# Substitutions in a minibinder against an RsbRD N-terminal domain

The starting design was a 94-residue minibinder that lay with helices 1 and 3 against its target, an RsbT co-antagonist protein RsbRD N-terminal domain-containing protein from Acidobacteriota. All structures and effects on binding described here came from computation, and none was measured.

Target sequence: MIALRLVQLIEDHSEELAEGLTKKLLSSERTRDLQRLPANELHERCHEIYRHLSEWLLTKTEHDVEVAYKALGARRAGQGISMAGLTWAILLTKEHLWSFLEWEGVHGGLHNVFGELELLRLLDQFFDRAVYYATDGYEEAISTRAA

Starting design: GMEALIEEIEEAAQRAARIIPEIDRNPGLSDRDLNQFQQKLDRLRGERDAGAREYERLRGRATPQQRKTFEWLLRALRKQIEAIQERIERRRNQ

Here is the predicted structure of the unmutated complex.
Amino acid sequence: MIALRLVQLIEDHSEELAEGLTKKLLSSERTRDLQRLPANELHERCHEIYRHLSEWLLTKTEHDVEVAYKALGARRAGQGISMAGLTWAILLTKEHLWSFLEWEGVHGGLHNVFGELELLRLLDQFFDRAVYYATDGYEEAISTRAA
Amino acid sequence: GMEALIEEIEEAAQRAARIIPEIDRNPGLSDRDLNQFQQKLDRLRGERDAGAREYERLRGRATPQQRKTFEWLLRALRKQIEAIQERIERRRNQ
């Protein structure tokens, strides 16, 4: 059974999550080169994941994830963002989500939130594939330009 | 009431969520398999439509949180139905 109510909770707080993540990314040493991005682009990317989480986890195919994240990787390469910055941003998206869920478990009465194995597996799978395809698209873009 | 309706729509969304990977894991679905998935999809559409109708009857007595929860689940179910339909159509057009 998938914790659909937890997915709903995340989507309901998507703007707050995106604002918090954007601030973390712009202040983190490993992702500070993201300050080069257009002001609204970073926030919109952060918001897209949290706002549409049910689609990314439940309805999109792996091919959909491949297309989207290869395109993101290629775009970040063209914007002069480092591979390390790109990948850490995706990992921080996951970490920021975990921090939110832990806080809700302590203060919001969400017991056993980390006991929902199926949701955790889907989230982990999504972020693993996102990182892989983003780096694949990044390297392809760099190789094409260098040739 | 509303709590029962929420449970019913959530169960439909859970069934839809399991159908999607079942289609994706099997590259060699037969016409018979696709017809069986179509029957499951048709049942989900019926549950979507029946749920939406019953919700219109009950929403005036629902709490704000009950409305928010049902409406989210209904939207999730609608997206899943579209995703299943697209998968069946792609397989039939190969």

On binder helix 1, Glu10 formed a salt bridge with target Arg5, and Ile20 touched target Thr59. Binder Gln14 rested against target Met1, Ile2 and Leu4, hydrogen-bonding to the Ile2 backbone.

On helix 3, Trp72 lay across target Leu4, Val7, Gln8, Glu11 and Ser54 and hydrogen-bonded to Glu11. Binder Thr69 and Leu73 met target Arg5 and Leu4, respectively, while binder Lys68 and Lys79 paired with target Asp12 and Glu55. Binder Ala83 sat against target Thr59, whose backbone accepted a hydrogen bond from binder Arg87.

Each mutant carried one or two binder substitutions and was compared with the parent sequence, meaning the best design up to that point.

## The polar rim

The E10L/K68H mutant ranked lower than the parent sequence. Leu10 contacted target Leu4 and Arg5, and His68 hydrogen-bonded to target Asp12, but neither preserved the salt bridge at its position. Binder Gln14 also lost its hydrogen bond, and Thr69 its contact with target Arg5. Weaker charge pairing was a plausible cause, although the two substitutions could not be separated.

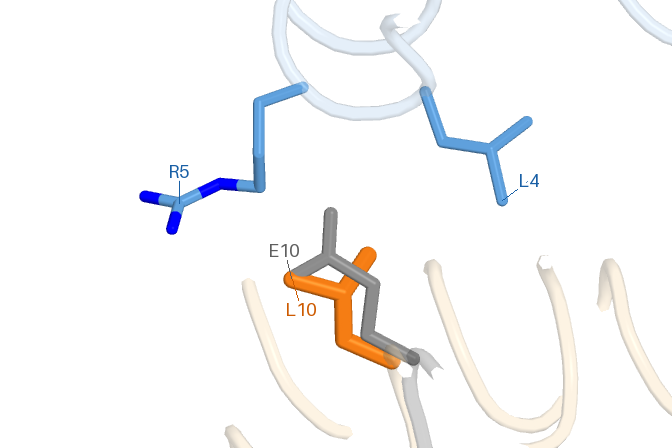
E10L beside target Leu4 and Arg5, with the old side chain in gray, the new one in orange and target residues in blue. These views use one predicted model apiece and draw its polar contacts as dashes; only those that persist from model to model count as bonds in the text.

D24L greatly reduced predicted binding. Binder Asp24 had made no lasting contact with the target; Leu24 reached target Thr61, while the hydrogen bond from binder Arg87 to the target Thr59 backbone disappeared. These changes hardly explained so large a drop.

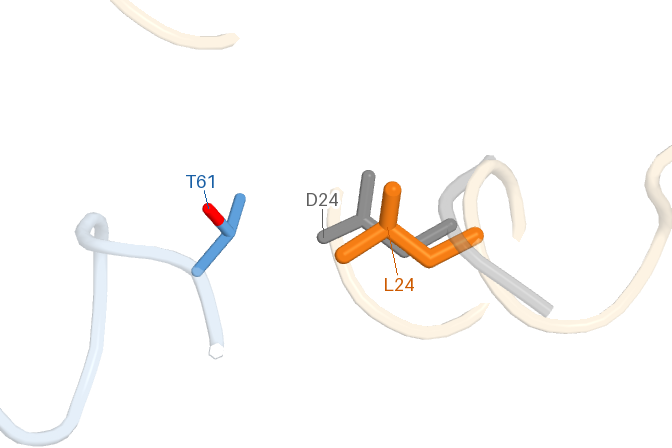
D24L shown with target Thr61.

With E10D and D24A together, the design ranked far lower. No reliable binding arrangement emerged, so new contacts could not be assigned. Aspartate keeps the charge of Glu10 but has less reach toward target Arg5. This mutant also lacked Asp24, as the previous one had, hinting that this residue might support the binder's own structure.

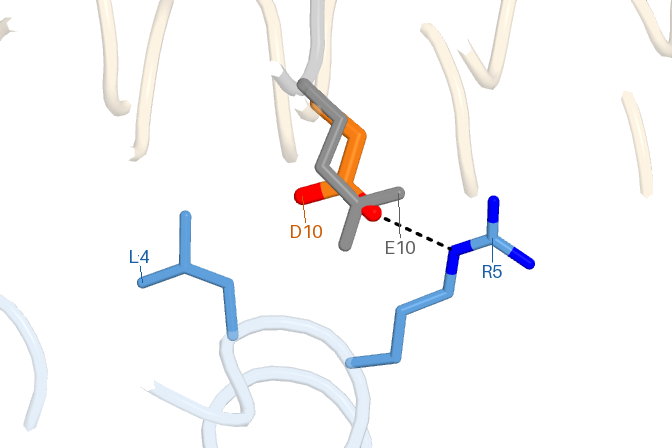
E10D shown with target Leu4 and Arg5.

## The target's N-terminus, first helix and Thr59 region

Predicted binding was reduced by Q14A with R87Y. Ala14 only grazed the target's N-terminal residues, and Tyr87 lay against target Thr61, so both positions gave up their hydrogen bonds to the target backbone. Elsewhere, binder Ile20, Thr69 and Lys79 lost packing, while binder Glu10 and Gln80 met target Leu4 and Leu58, and binder Arg18 paired with target Glu118. These gains apparently did not compensate.

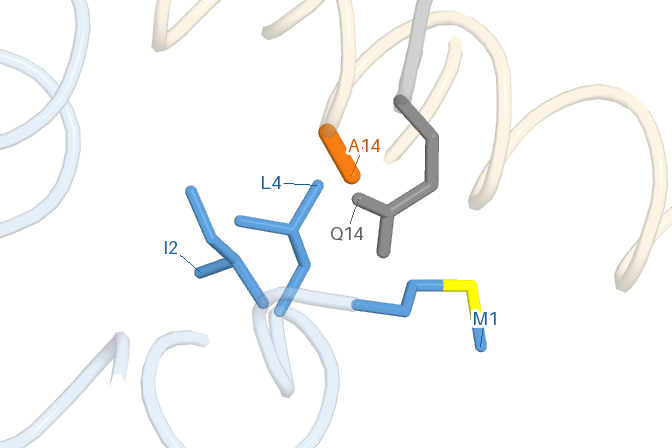
Q14A shown with target Met1, Ile2 and Leu4.

The I6E/W72K mutant ranked far lower. Its position on the target could not be modelled with confidence. Binder Ile6 had only brushed target Arg5, whereas Trp72 had covered a broad patch on the target's first helix. Exchanging its flat ring for a flexible, charged chain was the likelier cause, though this was not isolated.

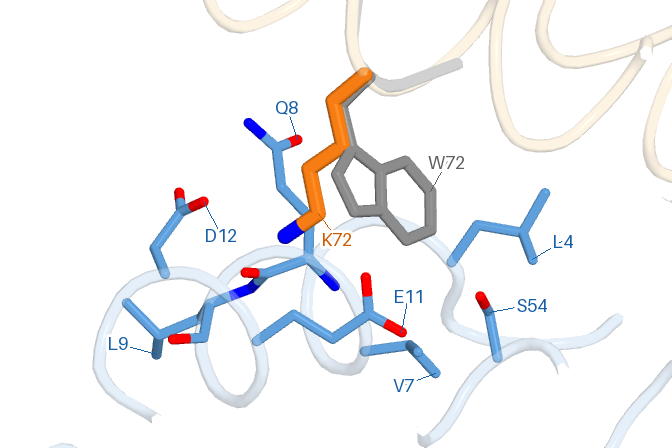
W72K laid onto the earlier design's pose, with target Leu4, Val7, Gln8, Leu9, Glu11, Asp12 and Ser54.

Q14N combined with Q80L improved predicted binding. The shorter Asn14 kept the hydrogen bond to the target Ile2 backbone and stayed against Met1 and Ile2, though not Leu4. Where Gln80 had scarcely reached target Leu58 and Thr59, Leu80 packed against both; binder Ile20 lost contact with Thr59. Added nonpolar packing with a retained hydrogen bond could explain the gain, but neither substitution was tested alone. Both were carried into the new parent sequence.

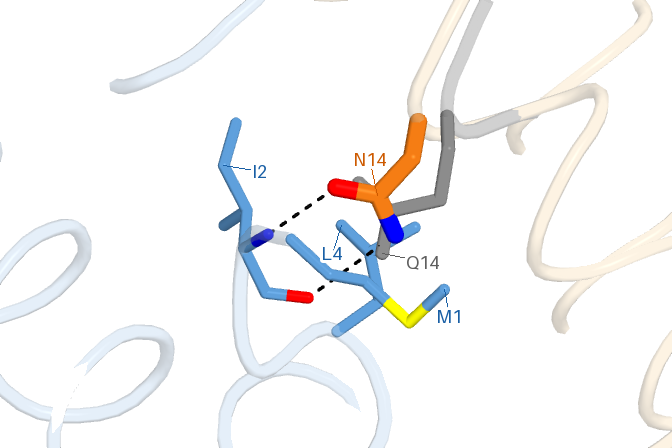
Q14N shown with target Met1, Ile2 and Leu4.

Pairing I6V with W72R sharply reduced predicted binding. Val6, like Ile6, was marginal to the interface, and binder Ile20 regained target Thr59. Arg72 formed a salt bridge with target Asp12 and a backbone hydrogen bond with target Gln8, but left Leu4, Val7, Glu11 and Ser54. New polar bonds seemed a poor exchange for the tryptophan's coverage.

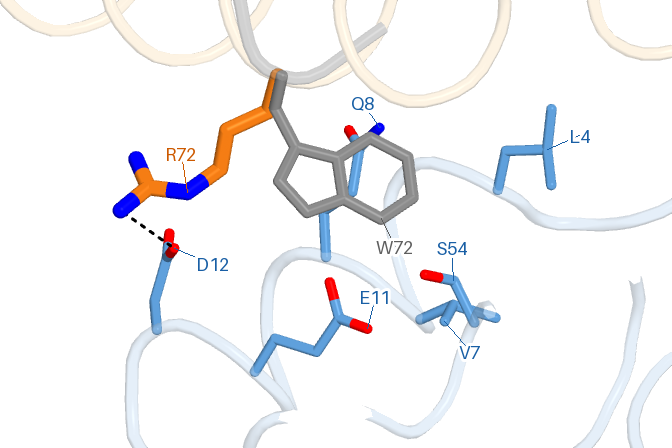
W72R shown with target Leu4, Val7, Gln8, Glu11, Asp12 and Ser54.

## Around target Leu4, Arg5 and Leu58

The E10F/L80F mutant ranked lower. Phe10 retained the parent's contact with target Met1 but lost Arg5 and the salt bridge. Phe80 added target Leu4 to its contacts with Leu58 and Thr59. Binder Ile20 again touched target Thr59, and Trp72 left target Ser54. The missing charge pair may have been enough to cause the decline, leaving the effect of Phe80 unresolved.

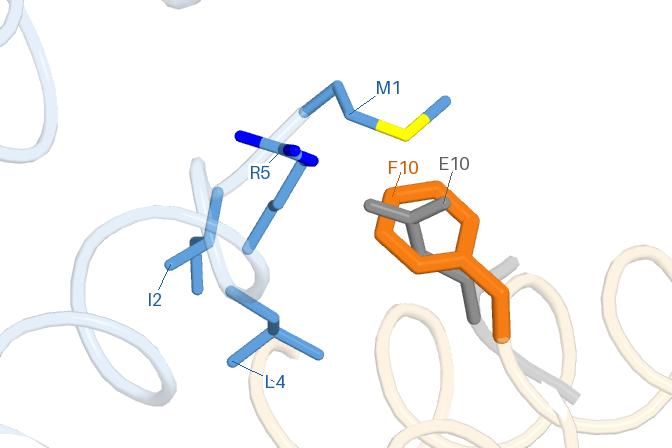
E10F shown with target Met1, Ile2, Leu4 and Arg5.

E10K alone also reduced predicted binding. Lys10 abandoned target Met1 and Arg5 and only skimmed Leu4, while binder Trp72 lost target Ser54. Lysine places a positive charge near the target's arginine, and the result suggested that the glutamate's salt bridge was useful.

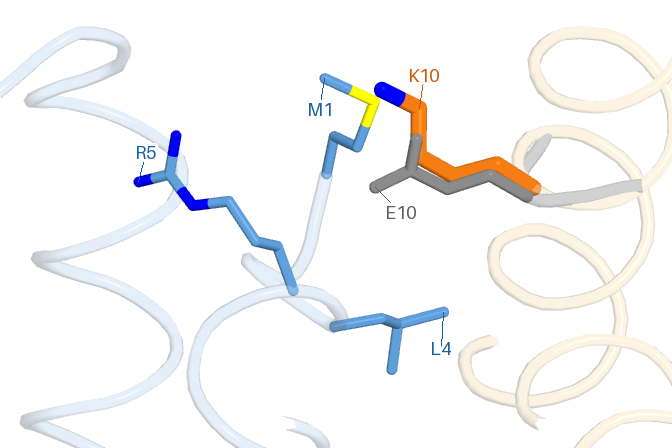
E10K shown with target Met1, Leu4 and Arg5.

With A76L, the design ranked higher. Binder Ala76 had no persistent target contact, but Leu76 reached both target Leu4 and Leu58, and binder Asn14 gained contact with Leu4. The larger nonpolar side chain probably filled space between these target leucines. A76L joined Q14N and Q80L in the parent sequence.

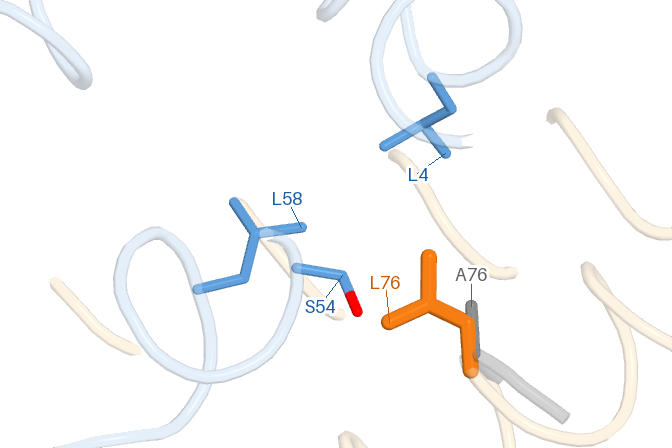
A76L shown with target Leu4, Ser54 and Leu58.

Predicted binding was much reduced for N14V with W72H. Val14 touched target Met1 and Leu4 but lost Ile2, having no side-chain donor for the hydrogen bond. His72 kept the bond to target Glu11 and the contact with Gln8, yet its smaller ring missed Leu4 and Val7. Either loss could have contributed.

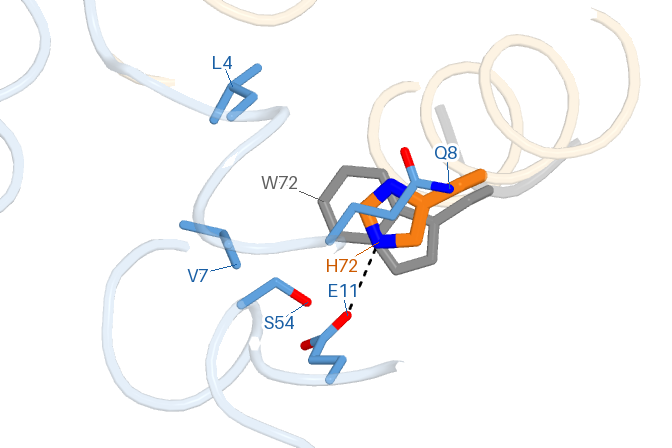
W72H shown with target Leu4, Val7, Gln8, Glu11 and Ser54.

## Target Thr59 and the N-terminal edge

The A83Y mutant ranked far lower. Tyr83 contacted only target Thr59, as alanine had. Meanwhile, binder Glu10 and Thr69 lost packing against target Arg5, and binder Lys79 against target Glu55. Such distant losses suggested that the bulky ring disturbed how the binder sat.

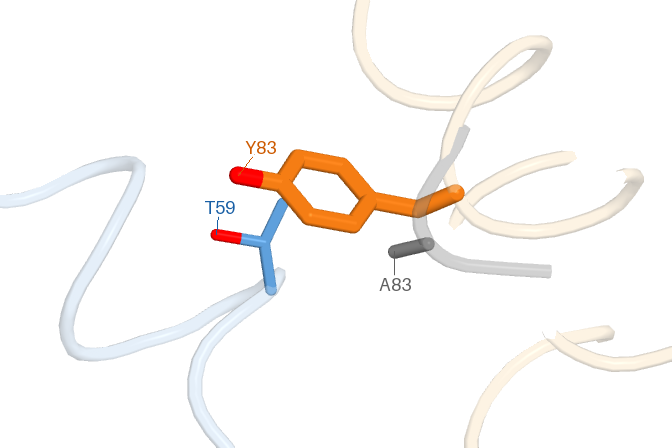
A83Y shown with target Thr59.

N14I with A83L likewise caused a large reduction in predicted binding. Ile14 preserved the packing against target Met1, Ile2 and Leu4 but not the hydrogen bond, and Leu83 found no partner beyond target Thr59. Binder Glu10 gained target Leu4, but binder Thr69, Lys79 and Leu80 lost packing with target Arg5, Glu55 and Leu58, respectively. This resembled the apparent crowding by Tyr83, although the missing hydrogen bond may also have mattered.

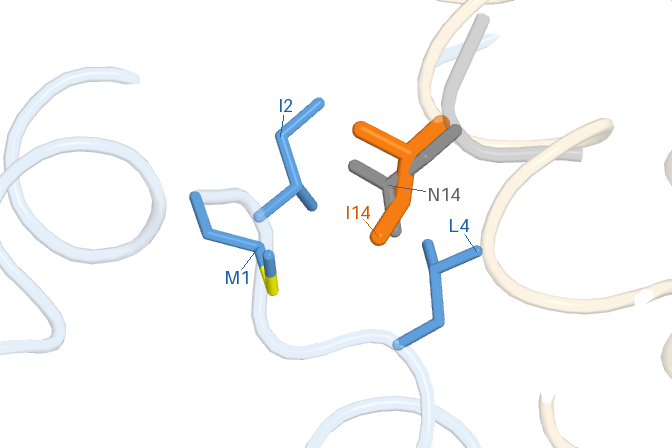
N14I shown with target Met1, Ile2 and Leu4.

R18N left predicted binding essentially unchanged. Binder Arg18 formed a salt bridge with target Glu118 in the parent sequence, whereas Asn18 made only glancing contact with target Ile2. The substitution was not retained.

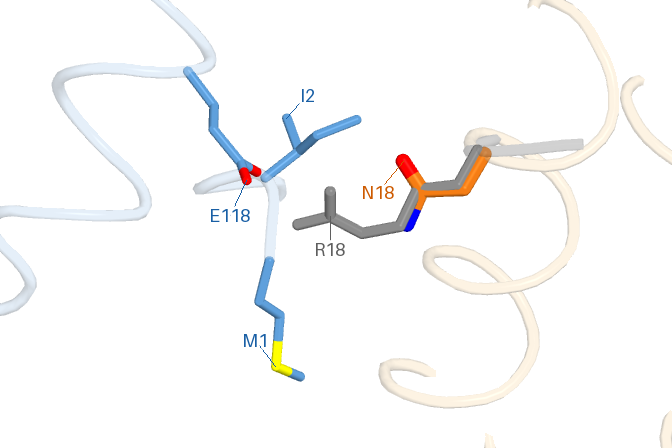
R18N shown with target Met1, Ile2 and Glu118.

The R18T mutant also ranked about level with the parent sequence and was not kept. Thr18 made no sustained target contact. Both results implied that the bridge to target Glu118 added little, perhaps because water competes well for exposed charges.

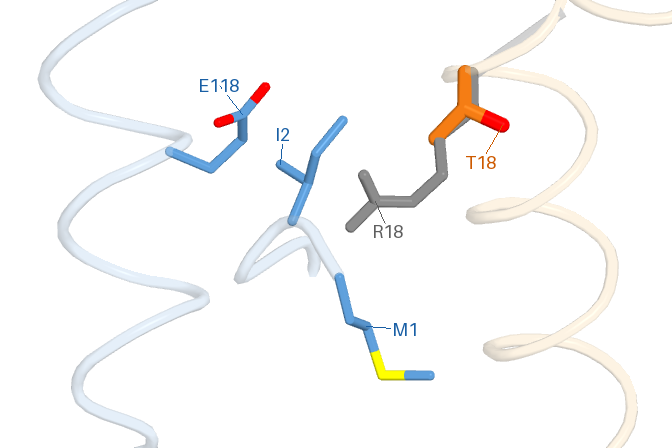
R18T shown with target Met1, Ile2 and Glu118.

## The resulting interface

The best design carried Q14N, A76L and Q80L. It ranked far higher than the starting design, and its interface was predicted with confidence.

Final design: GMEALIEEIEEAANRAARIIPEIDRNPGLSDRDLNQFQQKLDRLRGERDAGAREYERLRGRATPQQRKTFEWLLRLLRKLIEAIQERIERRRNQ

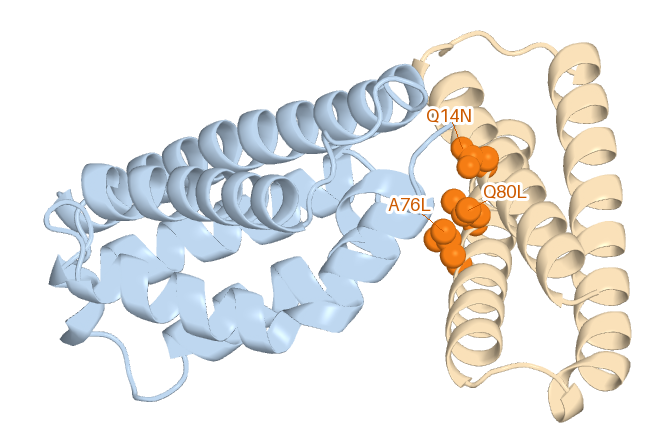
The whole final complex, with the target in pale blue, the binder in pale orange and side chains that differ from the start as orange spheres.

The predictions favored a nonpolar strip on binder helix 3 covering target Leu4, Val7, Leu58 and Thr59. It comprised Trp72, whose broad ring also hydrogen-bonded to target Glu11, and leucines at 73, 76 and 80, with a small alanine at 83. Leu76 was the only substitution shown to help on its own.

Around this strip, the models favored glutamate at binder position 10, facing target Arg5, and an amide at 14 that could bond to the target Ile2 backbone. Binder Lys68, Lys79 and Arg87 kept their polar bonds to target Asp12, Glu55 and Thr59, though their individual value was not established. Position 18 tolerated small polar residues.

The predictions argued against bulk at binder position 83, loss of the charge pair at 10, and replacement of Asp24 despite its lack of steady target contact. Mutants with nonpolar residues at 14, or with lysine, arginine or histidine at 72, also ranked lower, though each carried a second substitution.